What a Minibinder Needs to Hold an SRPBCC Family Protein

Target, an SRPBCC family protein from Actinokineospora (possibly one domain of it): MTSHQYEAPVDLPAEQLFRYVADPANLPRFLTVVSEARATAPDRVQVTADVDGHHSEVEARFSTDEATRTIRWGSPGHDEYHGEFVVHEVAVDSSRVVVQLSTPHDDGNVERELAEAVAALTQGAAAQTDAERADQQDGWAG
Starting binder, a minibinder of 74 residues: NEREREREKKEIAEEYARRLFELIKELRKNGKISSRDAFAYRIIVRFLLAAAEENANDDDIEFLKALIEKLEKQ

The predicted pose of the binder on its target:
């Protein structure tokens, strides 16, 4: 079991980034092998993954704390694979994220993988925010 | 012997996961998969590997094998 931490600035408001990451329905947007993810309890999400007609359904631990803007996830059970994603507000339009991951499998690339994951989540959060703003601004074009 | 079968399934899942991490690394390095796909595959593999440590099952092992076959065709 090894523990890894990654930290990076993100050019998004903390609440926007947190809201995006905290919603398990967004998982299929990033995890292309995932076809569906649904909350089944306050601390549980069921994930469906598909490859070439083979599928697996996995229940994952997944919980959020709005007061601390923290998302926690993990495999079913205890202590085998789990992580924490914390969003800190730096300014009205910028954040700092701290990601921690504990994993029994360490191939020497975990920190680089965390950096890539944060980048992918940040891009998704920015794209969703842009779509929501377009709808809400509505256009007074009519 | 149920313990032996469980240990065997866990070892198979570990081997498939190691093989998948190497495949994903090579495919990403060679531009054969996107960084988003690599991210997705890594997360699912880690999840299934961690789940197998708790309770290895045949569906998860079959999924990992199918993913290996898919990525080897890239």
């Amino acid at each position: 079991m090894t523990s890894h931490q990654y930290e990076a600035p993100v050019d998004l408001p903390a609440e926007q980034l947190f809201r995006y990451v905290a919603d398990p329905a967004n998982l299929p947007r990033f995890l292309t092998v995932v076809s569906e993810a649904r909350a089944t309890a306050p601390d549980r999400v069921q994930v469906t993954a598909d490859v070439d007609g083979h599928h697996s359904e996995v229940e994952a631990r997944f919980s959020t704390d709005e007061a601390t803007r923290t998302i926690r996830w993990g495999s079913p059970g205890h202590d085998e694979y789990h992580g924490e994603f914390v969003v800190h507000e730096v300014a009205v339009d910028s954040s700092r994220v701290v990601v921690q991951l504990s994993t029994p499998h360490d191939d020497g690339n975990v920190e680089r993988e965390l950096a890539e994951a944060v980048a992918a989540l940040t891009q998704g959060a920015a794209a969703q925010t842009d779509a929501e703003r377009a709808d809400q601004q509505d256009g007074w074009a009519g | 012997n149920e313990r032996e079968r469980e240990r065997e399934k866990k070892e198979i899942a570990e081997e498939y996961a190691r093989r998948l991490f190497e495949l994903i690394k090579e495919l990403r390095k060679n531009g054969k998969i996107s960084s988003r796909d690599a991210f997705a595959y890594r997360i699912i593999v880690r999840f299934l590997l961690a789940a197998a440590e708790e309770n290895a099952n045949d569906d998860d092992i079959e999924f990992l094998k199918a993913l290996i076959e898919k990525l080897e065709k890239q």

Look first at the site. The target offers a mixed surface: a loop with L31, T32, V33 and V34; strand residues including A49, V51, S56 and A60; Y81 and H105 in loops; and a helix carrying the acidic E113 and E116. The binder meets it mostly with helix 2 and helix 3, and helix 1 adds a little at the edge. Structures and changes in binding alike are computed here; nothing has been measured. Each design is compared with the parent, the best design so far, and the starting binder is the first parent.

1. R36 sits on helix 2 of the binder and lies against the target's T32. Tell me plainly whether R36Q helps or harms the binder's binding.
Prediction: Neither, really; the design ranks about level, and the parent stays. Q36 now rests on the target's F30 and A120, while the salt bridge between binder K70 and target D52 disappears. Glutamine is polar but uncharged, so we may infer that a positive charge is not essential here.

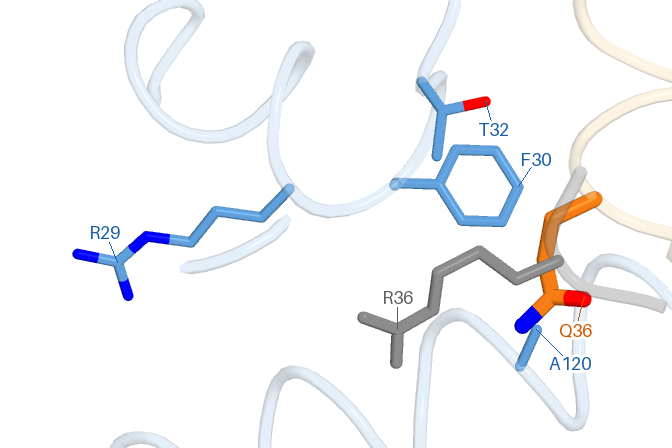
Close-up of R36Q, with the old side chain in gray, the new one in orange, and target residues R29, F30, T32 and A120 in blue. These views use one predicted model apiece and draw its polar contacts as dashes; only those that persist from model to model count as bonds in the text.

2. Next along helix 2, D37 hydrogen-bonds to the target's T32. Say we engineered D37E into the binder. Gain, loss, or no real change in binding?
Prediction: No real change, and the parent stays. E37 has only slight contact with T32, and K70 again loses its salt bridge to D52, while binder E54 settles against the target's H78. Glutamate keeps the negative charge but is longer; the hydrogen bond to T32 is probably worth little by itself.

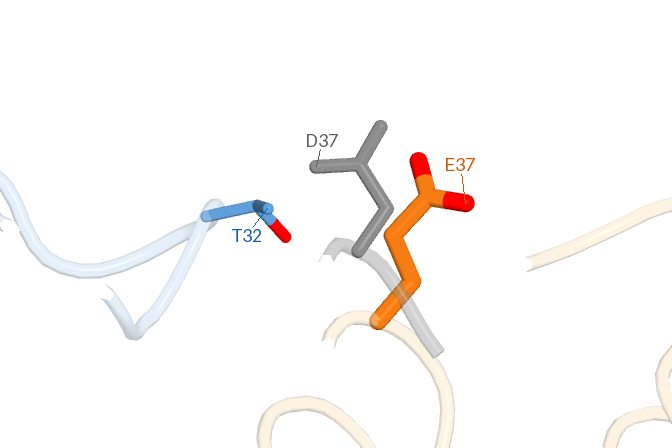
Close-up of D37E beside target residue T32.

3. R28, on helix 1, just brushes the target's E116. Would R28K disrupt binding to the target?
Prediction: No, binding looks undisturbed, and the parent stays. K28 forms a salt bridge with E116, as opposite charges can. Meanwhile, binder L49 comes away from H105, and K70 from D52. The new salt bridge may simply be offset by those losses.

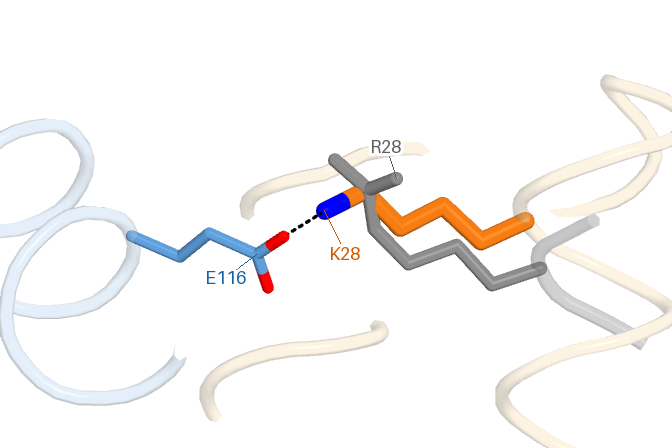
Close-up of R28K beside target residue E116.

4. Two mutations arrive together. R46, on helix 2, rests on the target's Y81, hydrogen-bonds to the backbone of H105 and forms a salt bridge with E113. F63, on helix 3, covers A49, D50, V51, H55 and S56. What does the pair R46N and F63R do to binding?
Prediction: It weakens binding, and the parent stays. The model gives no trustworthy placement for this design, so its new contacts cannot be read. One suspicion is that a charged arginine suits the nonpolar part of F63's patch poorly, but the pair cannot be separated.

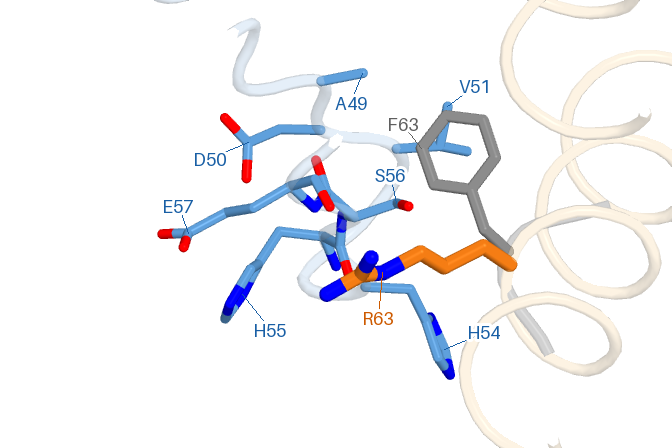
Close-up of F63R, the variant laid onto the earlier design's pose, with target residues A49, D50, V51, H54, H55, S56 and E57.

5. Back to R36 and its contact with the target's T32. Tell me plainly whether R36S helps or harms the binder's binding.
Prediction: Neither, really; the parent stays. The short S36 makes only faint contact with F30 and A120. Binder I43 also leaves L31, and K70 loses D52. Since serine is both small and uncharged, position 36 appears to need neither length nor charge.

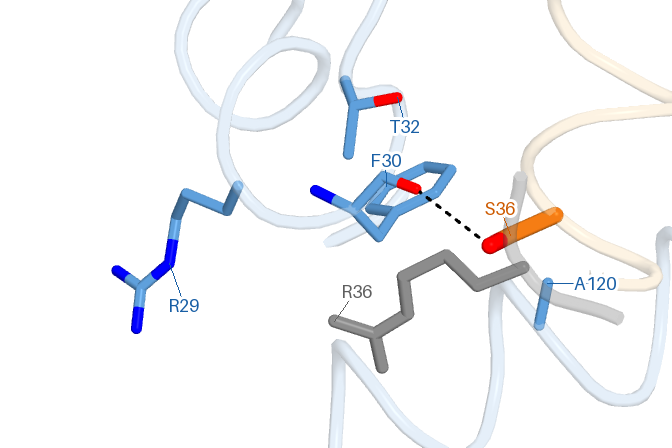
Close-up of R36S, with target residues R29, F30, T32 and A120.

6. A40, in the middle of helix 2, lies against the target's L31. Say we engineered A40G into the binder. Gain, loss, or no real change in binding?
Prediction: Gain, and a large one; A40G is carried forward into the new parent. G40 only grazes L31 and V33. Binder I43 loses L31 and L49 loses H105, while the backbone of binder D59 gains a hydrogen bond to S56. Glycine is smaller than alanine, so a tight fit may be relieved, but these contacts do not explain so large a gain.

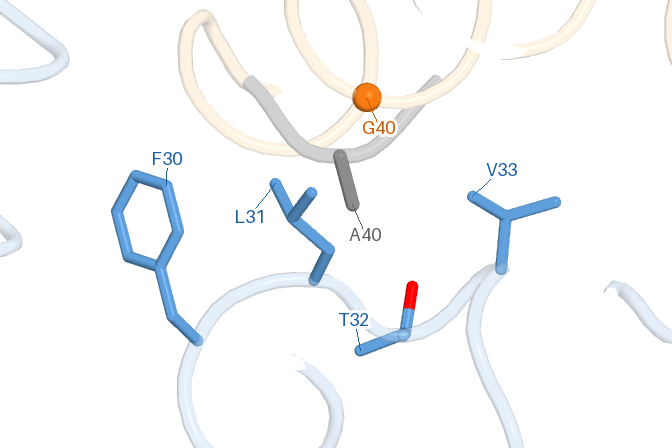
Close-up of A40G, with target residues F30, L31, T32 and V33.

7. F47, on helix 2, spreads over the target's V58, A60, G74, S75 and Y81. Would F47L disrupt binding to the target?
Prediction: No, it enhances binding, a plain gain, and F47L joins A40G in the parent. L47 keeps V58, A60 and S75 but gives up G74 and Y81, and binder L48 loses S56. Leucine is smaller yet still nonpolar, which probably suits V58 and A60 well enough.

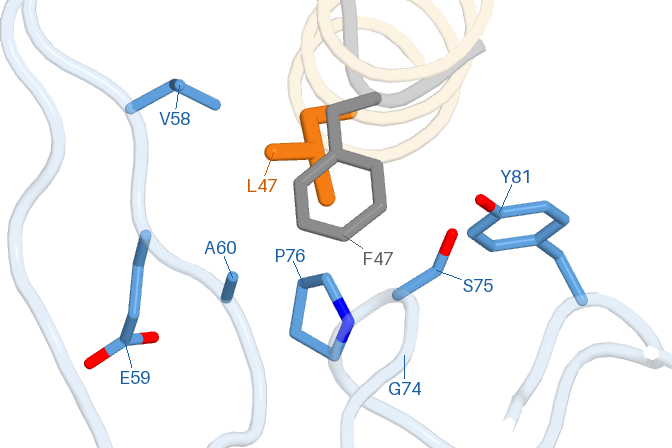
Close-up of F47L, with target residues V58, E59, A60, G74, S75, P76 and Y81.

8. I44, on helix 2, sits against the target's V33 and A49. What does I44F do to binding?
Prediction: It weakens binding severely, and the parent stays. Yet F44 touches more of the target, reaching V33, V47, A49, S56 and V58. Binder R28 gains a salt bridge with E116, and F39 trades F30 for L31 and E113; K25 loses D107, and L47 loses S75. The likeliest reading is that the larger aromatic ring is too bulky here.

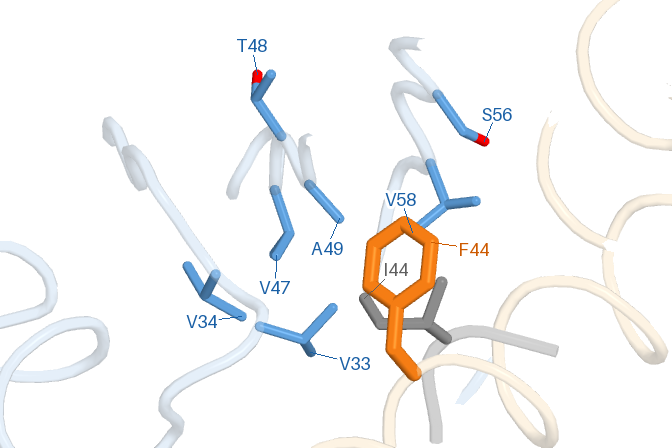
Close-up of I44F, with target residues V33, V34, V47, T48, A49, S56 and V58.

9. Another pair, both on helix 2. In this parent R36 rests on the target's F30 and A120 and hydrogen-bonds to the backbone of F30, while L47 covers V58, A60 and S75. Tell me plainly whether R36Y with L47E helps or harms the binder's binding.
Prediction: Harms, and badly; the parent stays. Y36 keeps F30 and A120 and hydrogen-bonds to the backbones of A120 and G124. E47 lies against V58 and Y81. Binder S35 loses E116, and K25 loses D107. A charged glutamate beside nonpolar V58 is a plausible culprit, though the pair leaves the blame unsettled.

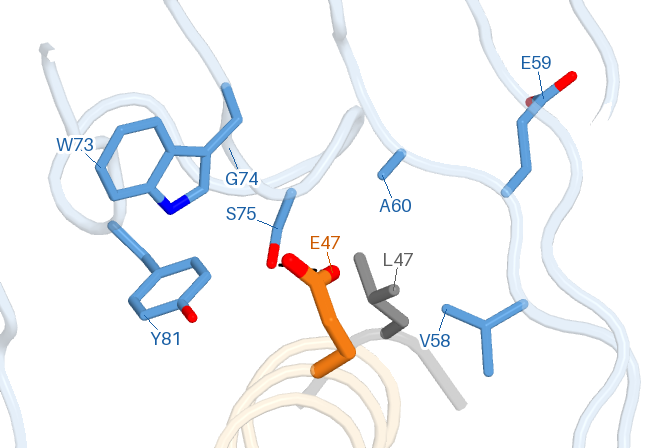
Close-up of L47E, with target residues V58, E59, A60, W73, G74, S75 and Y81.

10. Two more mutations on helix 2. R46 rests on the target's Y81 and hydrogen-bonds to T103 and to the backbone of H105; L48 touches V58. Say we engineered R46Y and L48I into the binder. Gain, loss, or no real change in binding?
Prediction: Gain, a plain one, and both mutations are carried into the parent. Y46 gives up the hydrogen bonds and lies against Y81 and P104. I48 has only light contact with S56 and V58, and binder F63 loses H54. An aromatic tyrosine may suit Y81 and P104, but the two mutations cannot be credited separately.

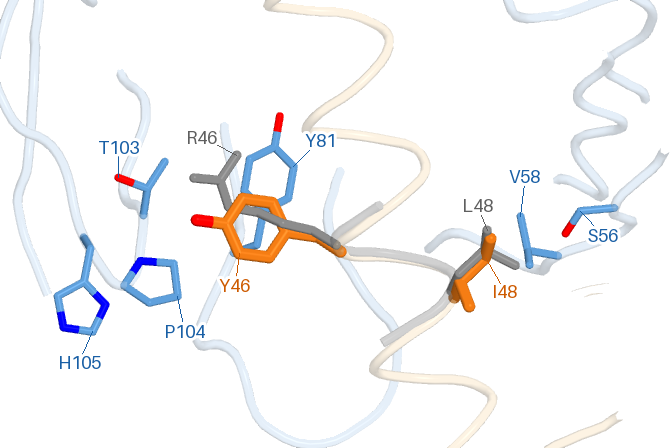
Close-up of R46Y and L48I, with target residues S56, V58, Y81, T103, P104 and H105.

11. D60, on helix 3, hydrogen-bonds to the target's S56. Would D60N disrupt binding to the target?
Prediction: No, binding looks undisturbed, and the parent stays. N60 keeps the hydrogen bond to S56. Asparagine is uncharged but still polar, so the hydrogen bond probably matters more here than the negative charge.

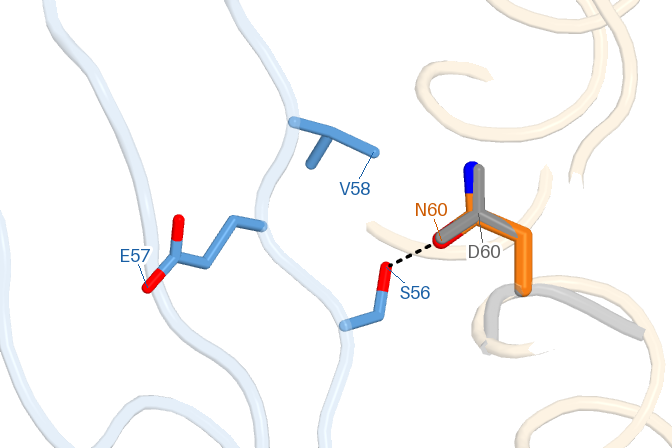
Close-up of D60N, with target residues S56, E57 and V58.

12. S35, on helix 2, touches the target's E113 and E116 and hydrogen-bonds to E116. What does S35G do to binding?
Prediction: Nothing notable; binding holds steady, and the parent stays. Glycine has no side chain to offer, but the backbone of G35 hydrogen-bonds to E116. Binder R28 also reaches E113 and forms a salt bridge with E116, and A38 touches E113. These contacts may make up for the missing hydroxyl.

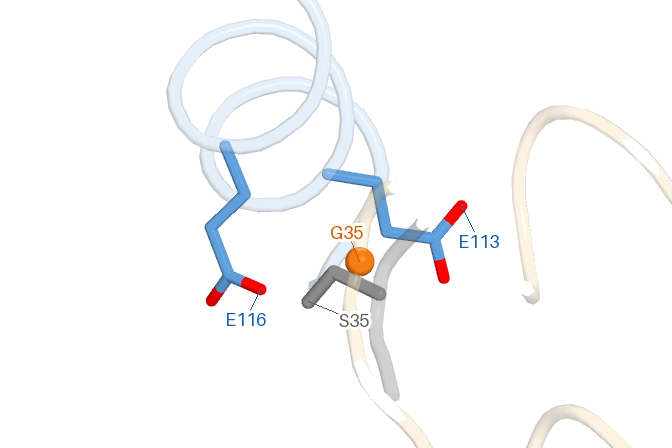
Close-up of S35G, with target residues E113 and E116.

13. L67, on helix 3, lies against the target's V51. Tell me plainly whether L67R helps or harms the binder's binding.
Prediction: Harms, plainly, and the parent stays. R67 still touches V51, K70 regains its salt bridge with D52, and F39 picks up L31 and E113; R36 lets go of F30. A charged side chain is probably a poorer partner than leucine for nonpolar V51.

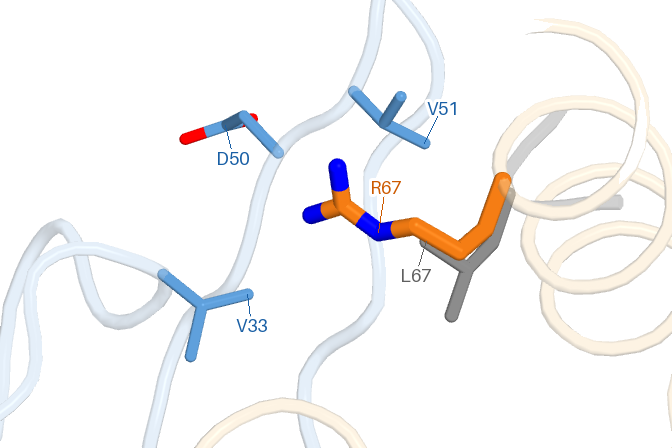
Close-up of L67R, with target residues V33, D50 and V51.

14. Now a pair on helix 3, where D60 hydrogen-bonds to the target's S56 and L67 lies against V51. Say we engineered D60W and L67V into the binder. Gain, loss, or no real change in binding?
Prediction: Loss, a plain one, and the parent stays. W60 merely skims S56, without the hydrogen bond, while V67 still touches V51. F39 gains A117, and K70 gains D52. Tryptophan is large and cannot replace the carboxylate, which may be the trouble, but the smaller V67 could share the blame.

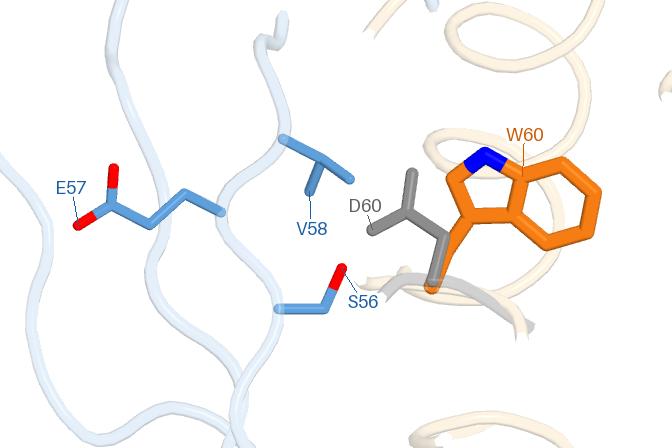
Close-up of D60W, with target residues S56, E57 and V58.

15. F39, on helix 2, rests on the target's F30 and L114. Would F39I disrupt binding to the target?
Prediction: No, binding looks undisturbed, and the parent stays. I39 touches E113 instead, and binder R36 hydrogen-bonds to the backbone of R29. Isoleucine is nonpolar but not aromatic, so an aromatic ring seems unnecessary here.

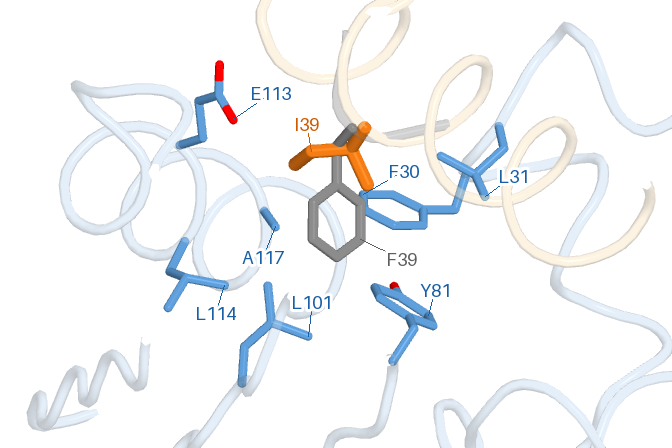
Close-up of F39I, with target residues F30, L31, Y81, L101, E113, L114 and A117.

16. F63, on helix 3, again covers the target's A49, D50, V51, H55 and S56. What does F63L do to binding?
Prediction: Nothing notable; binding holds steady, and the parent stays. L63 keeps all of that patch except D50. Binder A66 adds V51, and K70 adds its salt bridge with D52. Leucine, smaller but still nonpolar, is apparently an adequate cover.

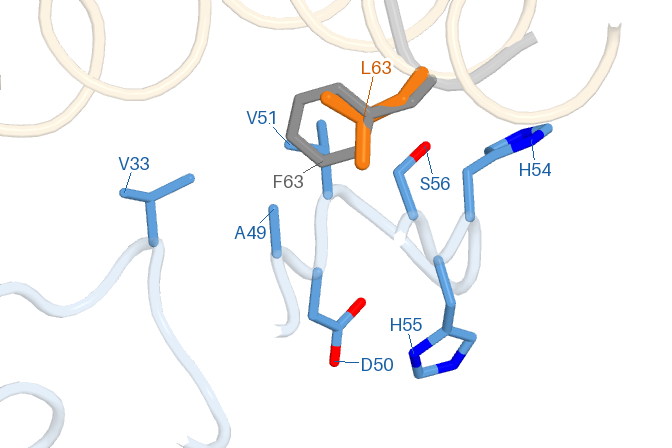
Close-up of F63L, with target residues V33, A49, D50, V51, H54, H55 and S56.

17. D59, at the start of helix 3, makes only marginal contact with the target's H55. Tell me plainly whether D59M helps or harms the binder's binding.
Prediction: Neither, really; the parent stays. M59 lies squarely against H55, yet the added contact brings no predicted gain. Perhaps this edge of the interface carries little weight.

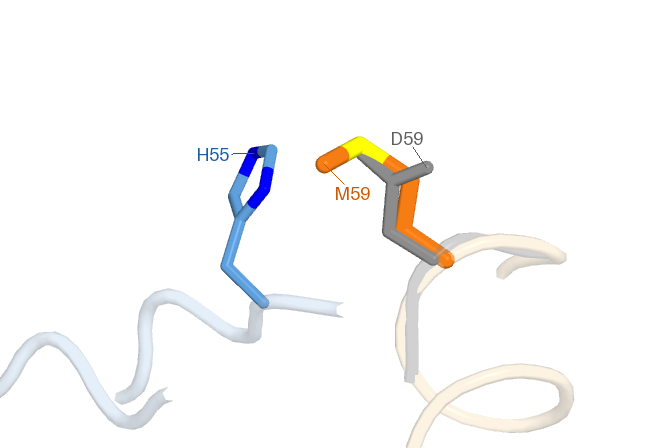
Close-up of D59M beside target residue H55.

The best design is therefore the parent carrying A40G, F47L, R46Y and L48I, predicted to bind far better than the starting binder: NEREREREKKEIAEEYARRLFELIKELRKNGKISSRDAFGYRIIVYLILAAAEENANDDDIEFLKALIEKLEKQ

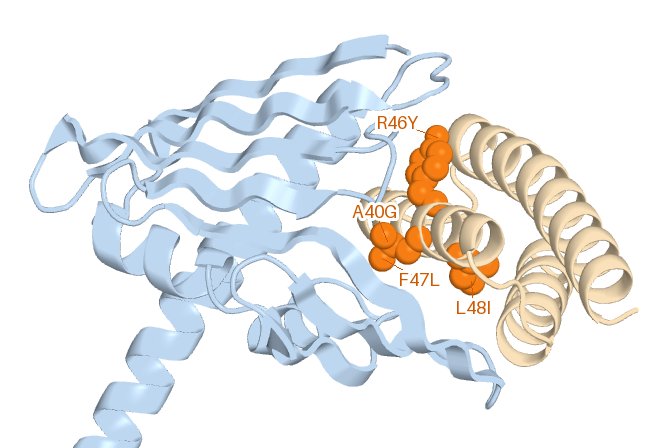
The whole final complex, with the target in pale blue, the binder in pale orange, and the side chains that differ from the start shown as orange spheres.

So what does this target want from a binder? The predictions favor a nonpolar core from helices 2 and 3. Position 44 does best with isoleucine against V33 and A49; phenylalanine there is strongly disfavored. Position 47 favors leucine over phenylalanine against V58 and A60, and glutamate is suspect, though it was tried only alongside R36Y. Position 63 accepts phenylalanine or leucine over A49 and V51; arginine is doubtful, having been tried only with R46N. Position 67 favors leucine against V51 over arginine, while valine remains unsettled because it came with D60W.

Around that core, position 40 favors glycine, the clearest single gain, even if the contacts leave it largely unexplained. Tyrosine at 46, beside Y81 and P104, is favored together with isoleucine at 48, as a pair. Position 60 wants a small polar side chain that can hydrogen-bond to S56, and aspartate and asparagine serve equally; tryptophan looks unwise, with the same doubt about its partner.

Other positions are forgiving. Position 36 accepts arginine, glutamine or serine, position 39 phenylalanine or isoleucine, and position 35 serine or glycine near E113 and E116. Nor should a salt bridge be prized for its own sake: the one between K70 and D52 comes and goes without tracking predicted binding. Above all, the predictions warn against adding bulk or charge to the nonpolar core, even when the new side chain touches more of the target.